Fitting a nanobody to the oxaloacetate decarboxylase alpha chain

This site on the oxaloacetate decarboxylase alpha chain posed a problem of mixed chemistry. Valines and tyrosines lay among acids, amides and exposed backbone, so a binder had to cover nonpolar surface without stranding polar groups away from water. No binder here was made or assayed; all structures and outcomes were computed.

Target sequence: MSNKVETLGPVIGAFLKYEATPLTRVAATAAKGTKAGTFVDAPLRDGKKLLALTDEDGGKVLVQPHNCVIDLSLVKAADVNAAASTGGNLEGLKKDGDPYGIVYQGTPQA

Starting nanobody: DVQLQASGGGSVQAGGSLRLSCVASQNLSIFGQLGWYRQVPGSQRERVALILGDFTLYAGSVEGRFTISRDNAKNSIYLQMNNLKPEDSAVYYCRANSYRPYWGQGTQVTVSS

In silico complex, binder last:
């Protein structure tokens, strides 16, 4: 079993609870210091955002753009609201993910 | 070119059961997830049940009463709906999602009290 998790930020499994395949994960551009559990731009997503699964490293974070379950219980409600393309709320974020099969669950932190 | 054909809707009294079927024109294995949604006129389409690999999800309002399943040999997705309530009345749509969603034409479910 790999022990590399101890040298990285939050474990991906804290956010990504299920995925149809890891082969659709993508490295997305992120500002220096971006933390796992915050939202980043996904340029081929018509301006919609995706949750960073890792801390930024080398200008990149890992995201899962397709067919997955994302738990928001460790994500700030303010970040969810800001990421939603419409509505400024969790329901807007859920609508953003639905065409791509991204299922958001859990209650964001206040 | 993906086509989905939904069937099995109808009218039933509260407490009754219906089984919805959805046949895909393609092998189900090409989809990352399969699901059923429903829509009441004037409202947005809502997710009812989802298969994502071995993982299944249900809307809280239907959990324990509805069961989603698949038969890969028949390229078919099913929704078994038990203990139906008037608030379950809607047009039900199957969905198969790869990098984008594909939708069936819908089948009407009407539950009378």
């Amino acid at each position: 079993m790999s022990n590399k998790v101890e040298t990285l930020g939050p474990v991906i499994g804290a956010f990504l609870k299920y995925e149809a395949t890891p082969l659709t994960r993508v490295a997305a551009t992120a500002a220096k210091g971006t933390k796992a559990g915050t939202f980043v731009d996904a340029p081929l997503r018509d301006g919609k955002k995706l949750l960073a699964l890792t801390d930024e490293d080398g200008g990149k974070v890992l995201v899962q753009p397709h067919n997955c379950v994302i738990d928001l219980s460790l994500v700030k409600a303010a970040d969810v609201n800001a990421a939603a393309s419409t509505g400024g709320n969790l329901e807007g974020l859920k609508k953003d993910g639905d065409p791509y099969g991204i299922v958001y669950q859990g209650t964001p932190q206040a | 070119d993906v086509q989905l054909q939904a069937s099995g809707g109808g009218s039933v009294q509260a407490g009754g059961s219906l089984r919805l079927s959805c046949v895909a024109s393609q092998n189900l294995s090409i989809f990352g997830q399969l699901g059923w949604y429903r829509q009441v006129p004037g409202s947005q389409r809502e997710r009812v049940a989802l298969i994502l690999g071995d993982f299944t999800l249900y809307a809280g309002s239907v959990e324990g009463r509805f069961t989603i399943s698949r038969d890969n040999a028949k390229n078919s997705i099913y929704l078994q709906m038990n203990n139906l309530k008037p608030e379950d009345s809607a047009v039900y749509y199957c969905r198969a999602n790869s990098y984008r969603p594909y939708w069936g034409q819908g089948t009407q479910v009407t539950v009378s009290s």

Numbering ran sequentially along each chain, without an antibody scheme, and residues are the nanobody's unless assigned to the target. Each mutant was compared with the template, the best design up to that point.

1. G32S added a small hydroxyl side chain in CDR1, the first binding loop, where glycine had grazed target A20 and N67. Given G32S, the model expected greatly diminished binding. No reliable binding arrangement emerged, perhaps because the loop needed glycine's backbone freedom.

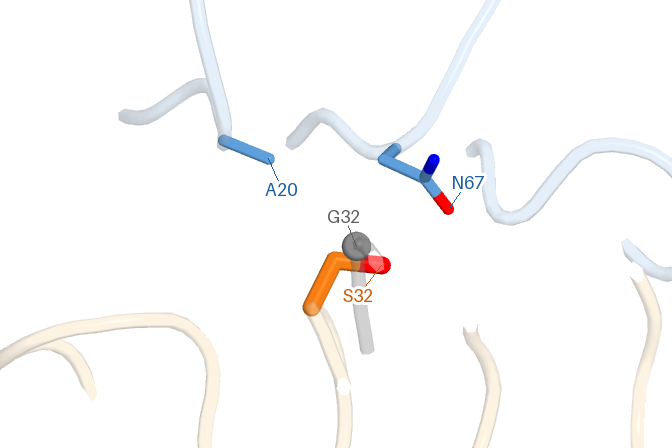
G32S beside target A20 and N67, with the old residue gray, the new one orange and the target's residues blue. These views use one predicted model apiece and draw its polar contacts as dashes; the discussion ignores those that don't recur across predictions.

2. L57T shortened a CDR2 side chain that had lightly touched target V69, V103 and Q105. The predicted effect on binding was strongly unfavorable. The nanobody could not be placed with confidence, which the loss of such faint contacts did not readily explain.

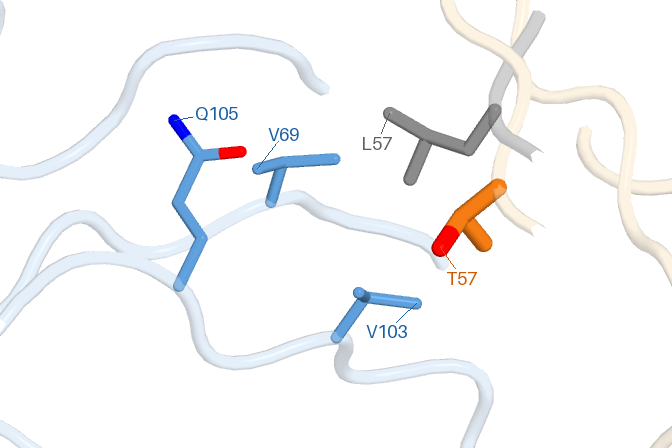
L57T beside target V69, V103 and Q105.

3. Q33S+L52Y+L57W altered two loops. In CDR1, Q33 had hydrogen-bonded to the backbone of target G101. In CDR2, L52 had rested against target Y18, E19, A20, N67 and C68, while L57 skimmed target V69, V103 and Q105. These mutations were expected to weaken the complex severely. No dependable structure resulted; two larger aromatics may have crowded the interface, but no mutation could be singled out.

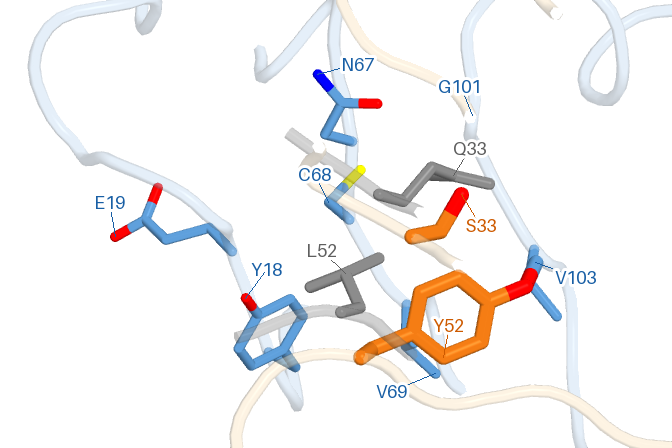
L52Y+Q33S among target Y18, E19, N67, C68 and G101.

4. Q33M+L57E+Y99L replaced the glutamine bonded to target G101, the leucine near target V103, and a CDR3 tyrosine lying against target H66. This mutant was predicted to bind far more readily and became the template. M33 brushed target N67, E57 brushed target V103, and L99 retained the contact with target H66. L50 replaced R47 against target V103, and R95 gained a hydrogen bond to the backbone of target P99. Better seating of the whole interface was plausible, though this comparison could not divide the credit.

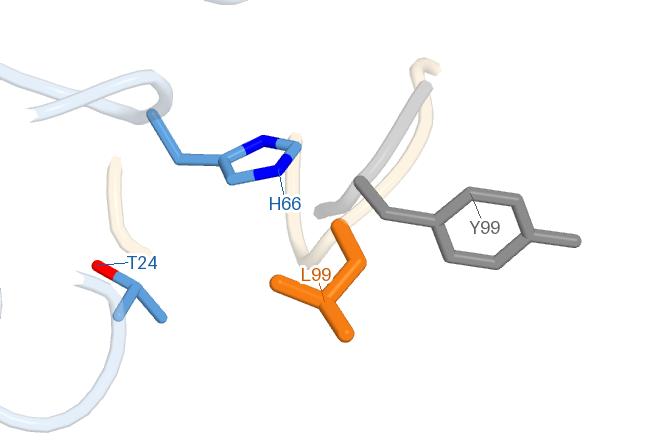
Y99L beside target T24 and H66.

5. G53L added a branched hydrocarbon in CDR2, where glycine had scarcely reached target Y18. Given G53L, the model expected improved binding, and the mutation was kept. L53 itself only grazed target E19, but M33 settled against target G101 and L52 traded target Y18 for E19. The benefit may have come from this repacking, despite hydrogen bonds lost by Q44 and R95.

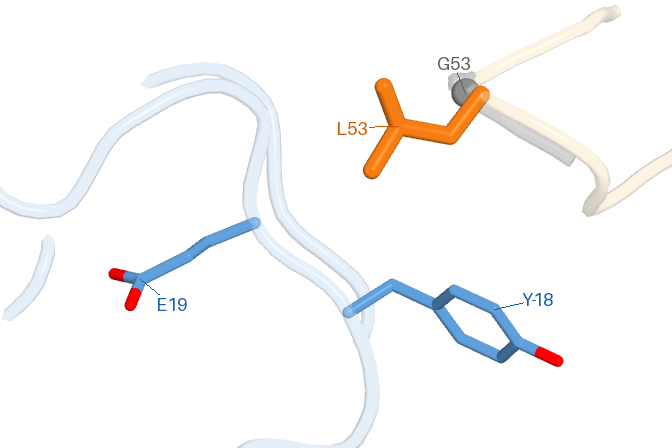
G53L beside target Y18 and E19.

6. L53Q+N97D+P101D put an amide in CDR2 and two acids in CDR3. L53 had skimmed target E19, while N97 had hydrogen-bonded to the backbone of target P99, a residue P101 also brushed. The prediction was strongly unfavorable. No convincing complex formed, possibly because the new carboxylates were repelled by target D98.

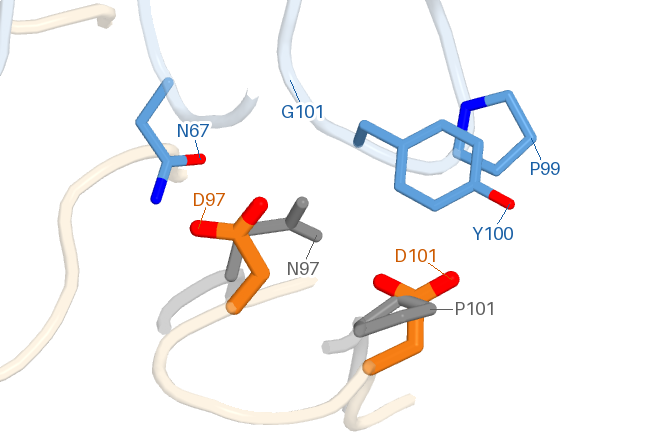
N97D+P101D laid onto the template's pose, near target N67, P99, Y100 and G101.

7. G32Y placed a large ring where glycine had lightly met target A20 and N67. It was expected to weaken the complex. Y32 lay against target A20, T21 and N67, but N97 lost its bond to target P99 and L50 left target V103. Since the smaller serine had also fared poorly, glycine's flexibility seemed a likelier explanation than size alone.

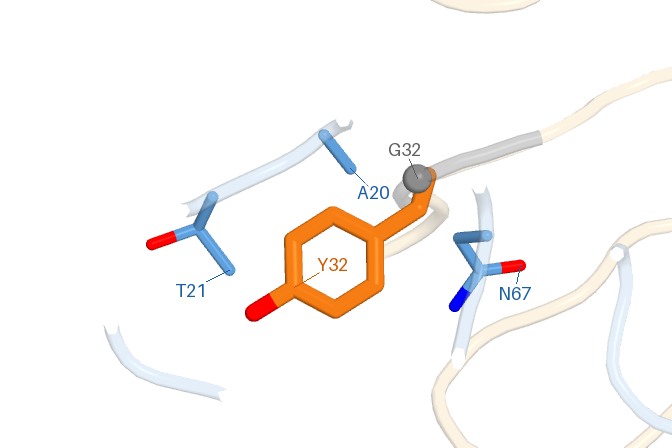
G32Y beside target A20, T21 and N67.

8. E57L restored the original leucine where glutamate had made marginal contact with target V103. The mutant was predicted to bind far less readily. L57 grazed target V103 and Q105, and R47 again took L50's place against target V103. This reversal isolated E57 as valuable, perhaps because its charge helped position R47.

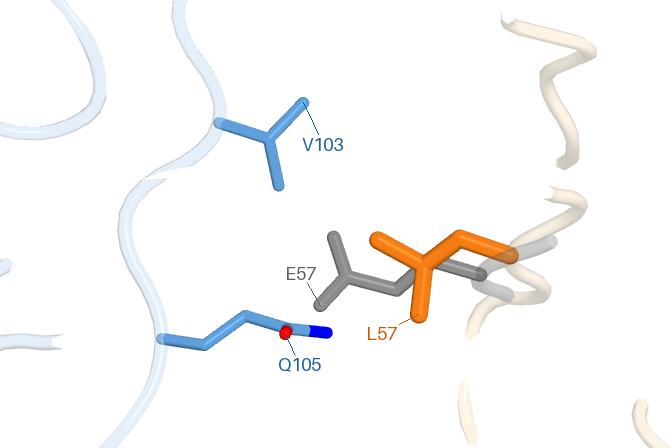
E57L beside target V103 and Q105.

9. M33H replaced a methionine nestled against target N67, G101 and V103. Given M33H, the model expected diminished binding. Histidine kept contact with target N67 and G101 but not V103, suggesting that a rigid polar ring could not match methionine's flexible, nonpolar reach.

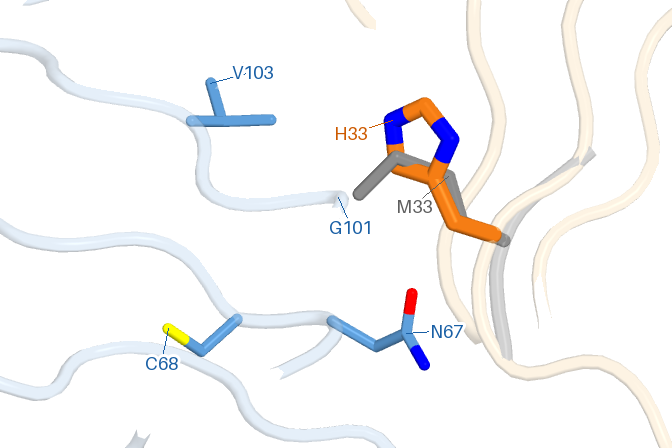
M33H among target N67, C68, G101 and V103.

10. N97T exchanged the CDR3 amide bonded to the backbone of target P99 for a compact, branched side chain. The computed effect was favorable, and this mutant became the template. T97 rested against target Y100, M33 gained a backbone hydrogen bond to target N67, and L52 gained target Y18 and A20 while leaving N67. A closer fit across the loops probably outweighed the lost bond.

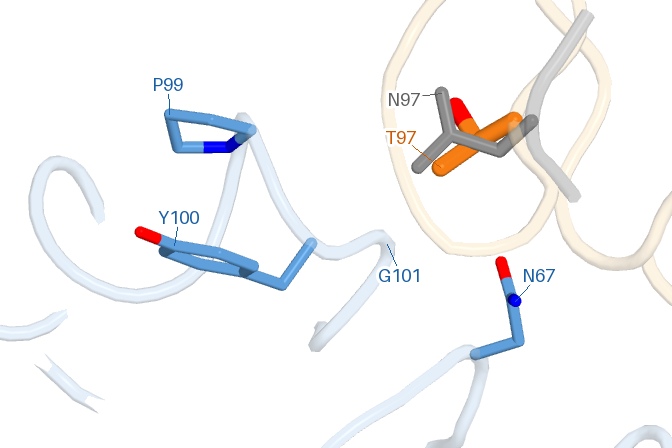
N97T among target N67, P99, Y100 and G101.

11. L52W enlarged the leucine lying along target Y18, E19 and A20. The mutation was expected to weaken the complex greatly. The model found no trustworthy placement, probably because the broad indole could not fit where leucine had.

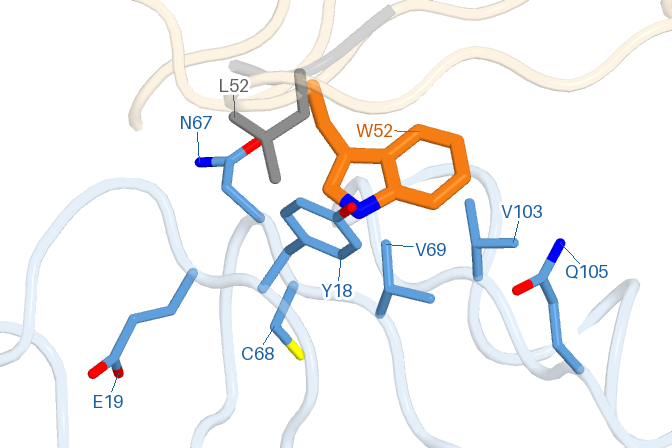
L52W laid onto the template's pose, near target Y18, E19, N67, C68 and V69.

12. D54Y replaced a CDR2 aspartate in faint contact with target Y18. The nanobody was now predicted to bind much less readily. Y54 found no stable partner, and the binder shifted, with M33 leaving target G101 and V103 for Y18 and losing its backbone bond to target N67. Aspartate may have supported the loop's shape.

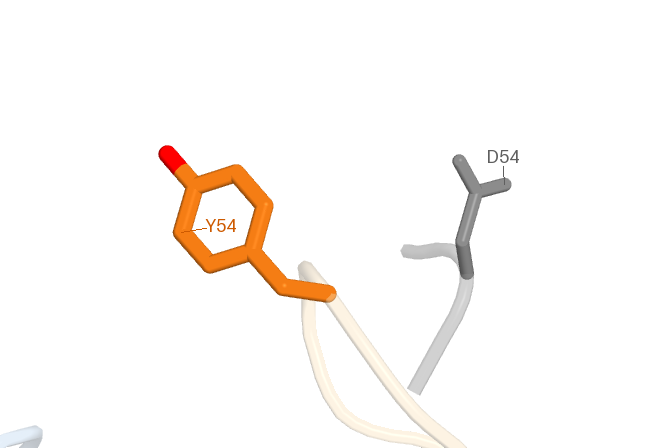
D54Y, with the template laid onto the mutant's pose and no target residue close enough to draw.

13. D54Y+S98D+P101L changed the aspartate near target Y18, a CDR3 serine with a backbone hydrogen bond to target N67, and the proline skimming target P99. Given these mutations, the model expected sharply diminished binding. There was no reliable complex to inspect. D54Y had been harmful alone, so the other two could not be judged.

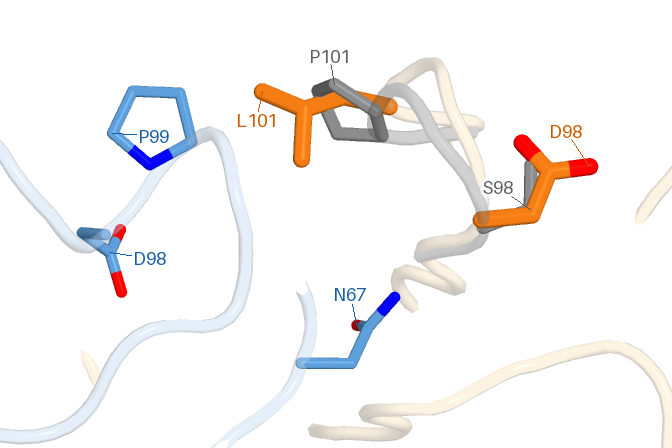
S98D+P101L laid onto the template's pose, near target N67, D98 and P99.

14. F55Y+E57M+L99P altered a CDR2 ring covering target Y18, V69, V103 and Q105, the glutamate grazing the latter two, and the leucine against target H66. The computed effect was strongly unfavorable. Y55 hydrogen-bonded to target Q105, M57 met target V69 and V103, and the new proline still touched target H66, but S98 lost its backbone bond to target N67. Removing E57 or constraining CDR3 could have outweighed the added contacts.

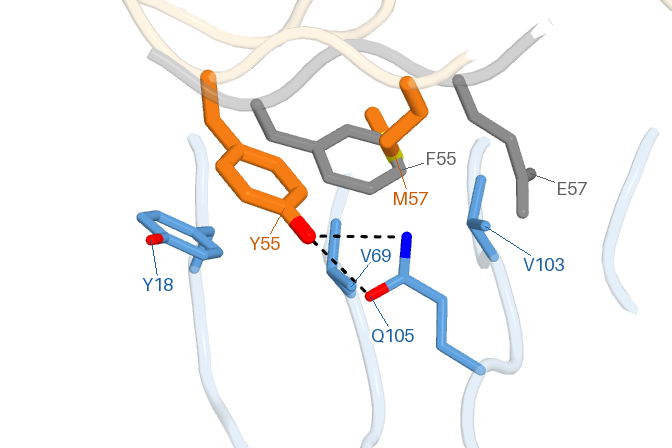
F55Y+E57M among target Y18, V69, V103 and Q105.

15. L52F+S98I+L99Y enlarged the leucine along target Y18, E19 and A20, the serine bonded to target N67, and the leucine at target H66. The combination was expected to weaken the complex greatly. All three positions kept those contacts, although L53 left target Y18. The contacts did not explain so large a decline.

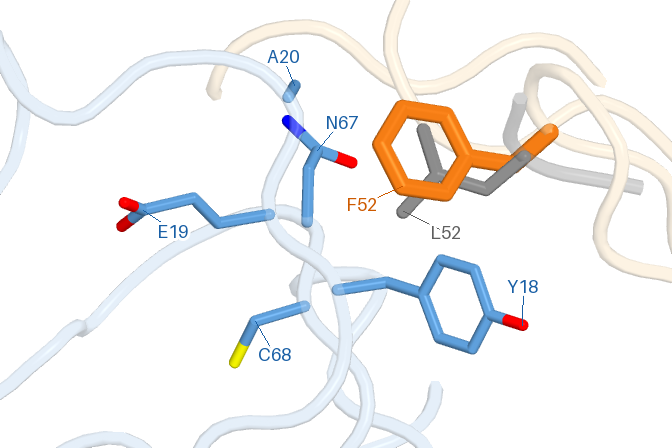
L52F among target Y18, E19, A20, N67 and C68.

16. T97Q lengthened the side chain resting against target Y100. This mutant was predicted to bind far less readily. Q97 hydrogen-bonded to target N67 and the backbone of target P99 and Y100, but M33 lost its bond to target N67 and its packing against target G101 and V103. The longer amide apparently made its bonds at M33's expense.

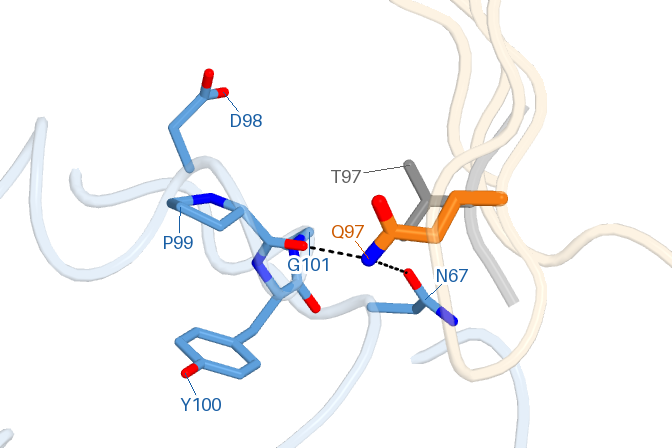
T97Q among target N67, D98, P99, Y100 and G101.

17. L52T put a smaller, more polar residue where leucine had covered target Y18, E19 and A20. Given L52T, the model expected greatly diminished binding. T52 only grazed target V69, the binder shifted, and framework Y37 lost its hydrogen bond to target D98. Together with L52W, this suggested a narrow preference for leucine's size and shape.

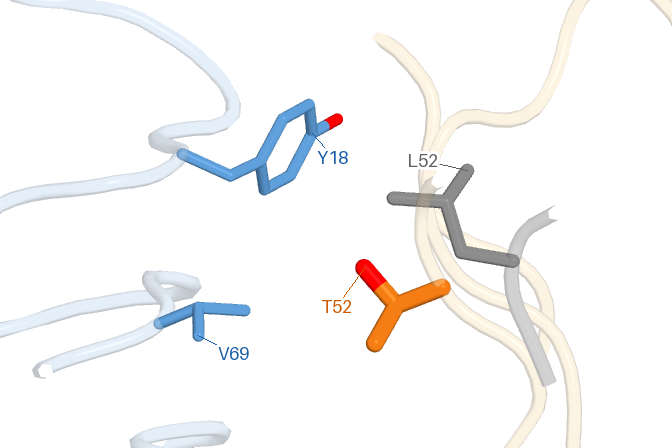
L52T near target Y18 and V69, with the template laid onto the mutant's pose.

18. D54Y+F55Y+R100P replaced the aspartate brushing target Y18, the ring covering target Y18, V69, V103 and Q105, and a CDR3 arginine just reaching target P99. The prediction was strongly unfavorable. No credible binding arrangement remained; D54Y might have sufficed to cause the decline, leaving the others' effects unresolved.

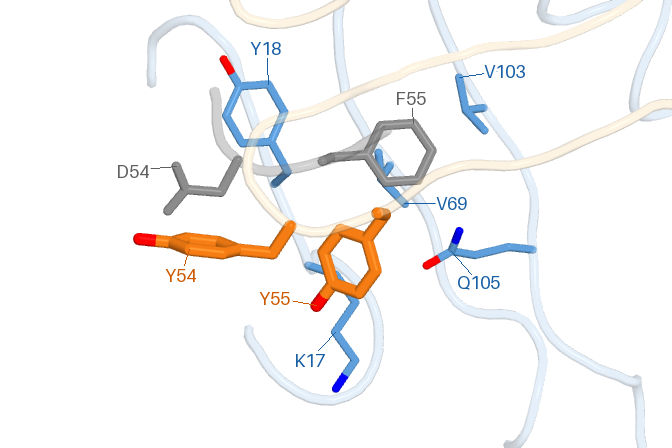
F55Y+D54Y among target K17, Y18, V69, V103 and Q105.

The best design was mutant 10, carrying Q33M+G53L+L57E+N97T+Y99L. It was predicted to bind far better than the starting nanobody, with a confidently modelled interface.

Final sequence: DVQLQASGGGSVQAGGSLRLSCVASQNLSIFGMLGWYRQVPGSQRERVALILLDFTEYAGSVEGRFTISRDNAKNSIYLQMNNLKPEDSAVYYCRATSLRPYWGQGTQVTVSS

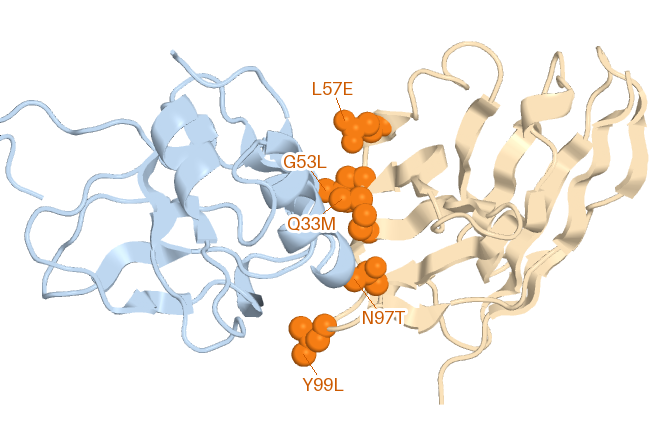
The final complex, with the target pale blue, the binder pale orange and side chains that differ from the start as orange spheres.

The predictions favored well-fitted nonpolar side chains: L52 along target Y18 to A20, L53 against target Y18, F55 across target Y18, V69, V103 and Q105, and flexible M33 reaching target G101 and V103. In CDR3, they favored compact T97 against target Y100; L99 covered target H66, although its contribution was never isolated. Polar contacts completed the interface. M33 and S98 made backbone hydrogen bonds to target N67, while target D98 received a hydrogen bond from Y37 and salt bridges from R47 and R95, positions that were never mutated.

The predictions also favored keeping G32 and the acids D54 and E57, despite their slight direct contact. They disfavored a much larger or a smaller, polar residue at 52, histidine at 33 and a long amide at 97. Extra hydrogen bonds or packing did not ensure better predicted binding, especially when neighboring residues lost their fit.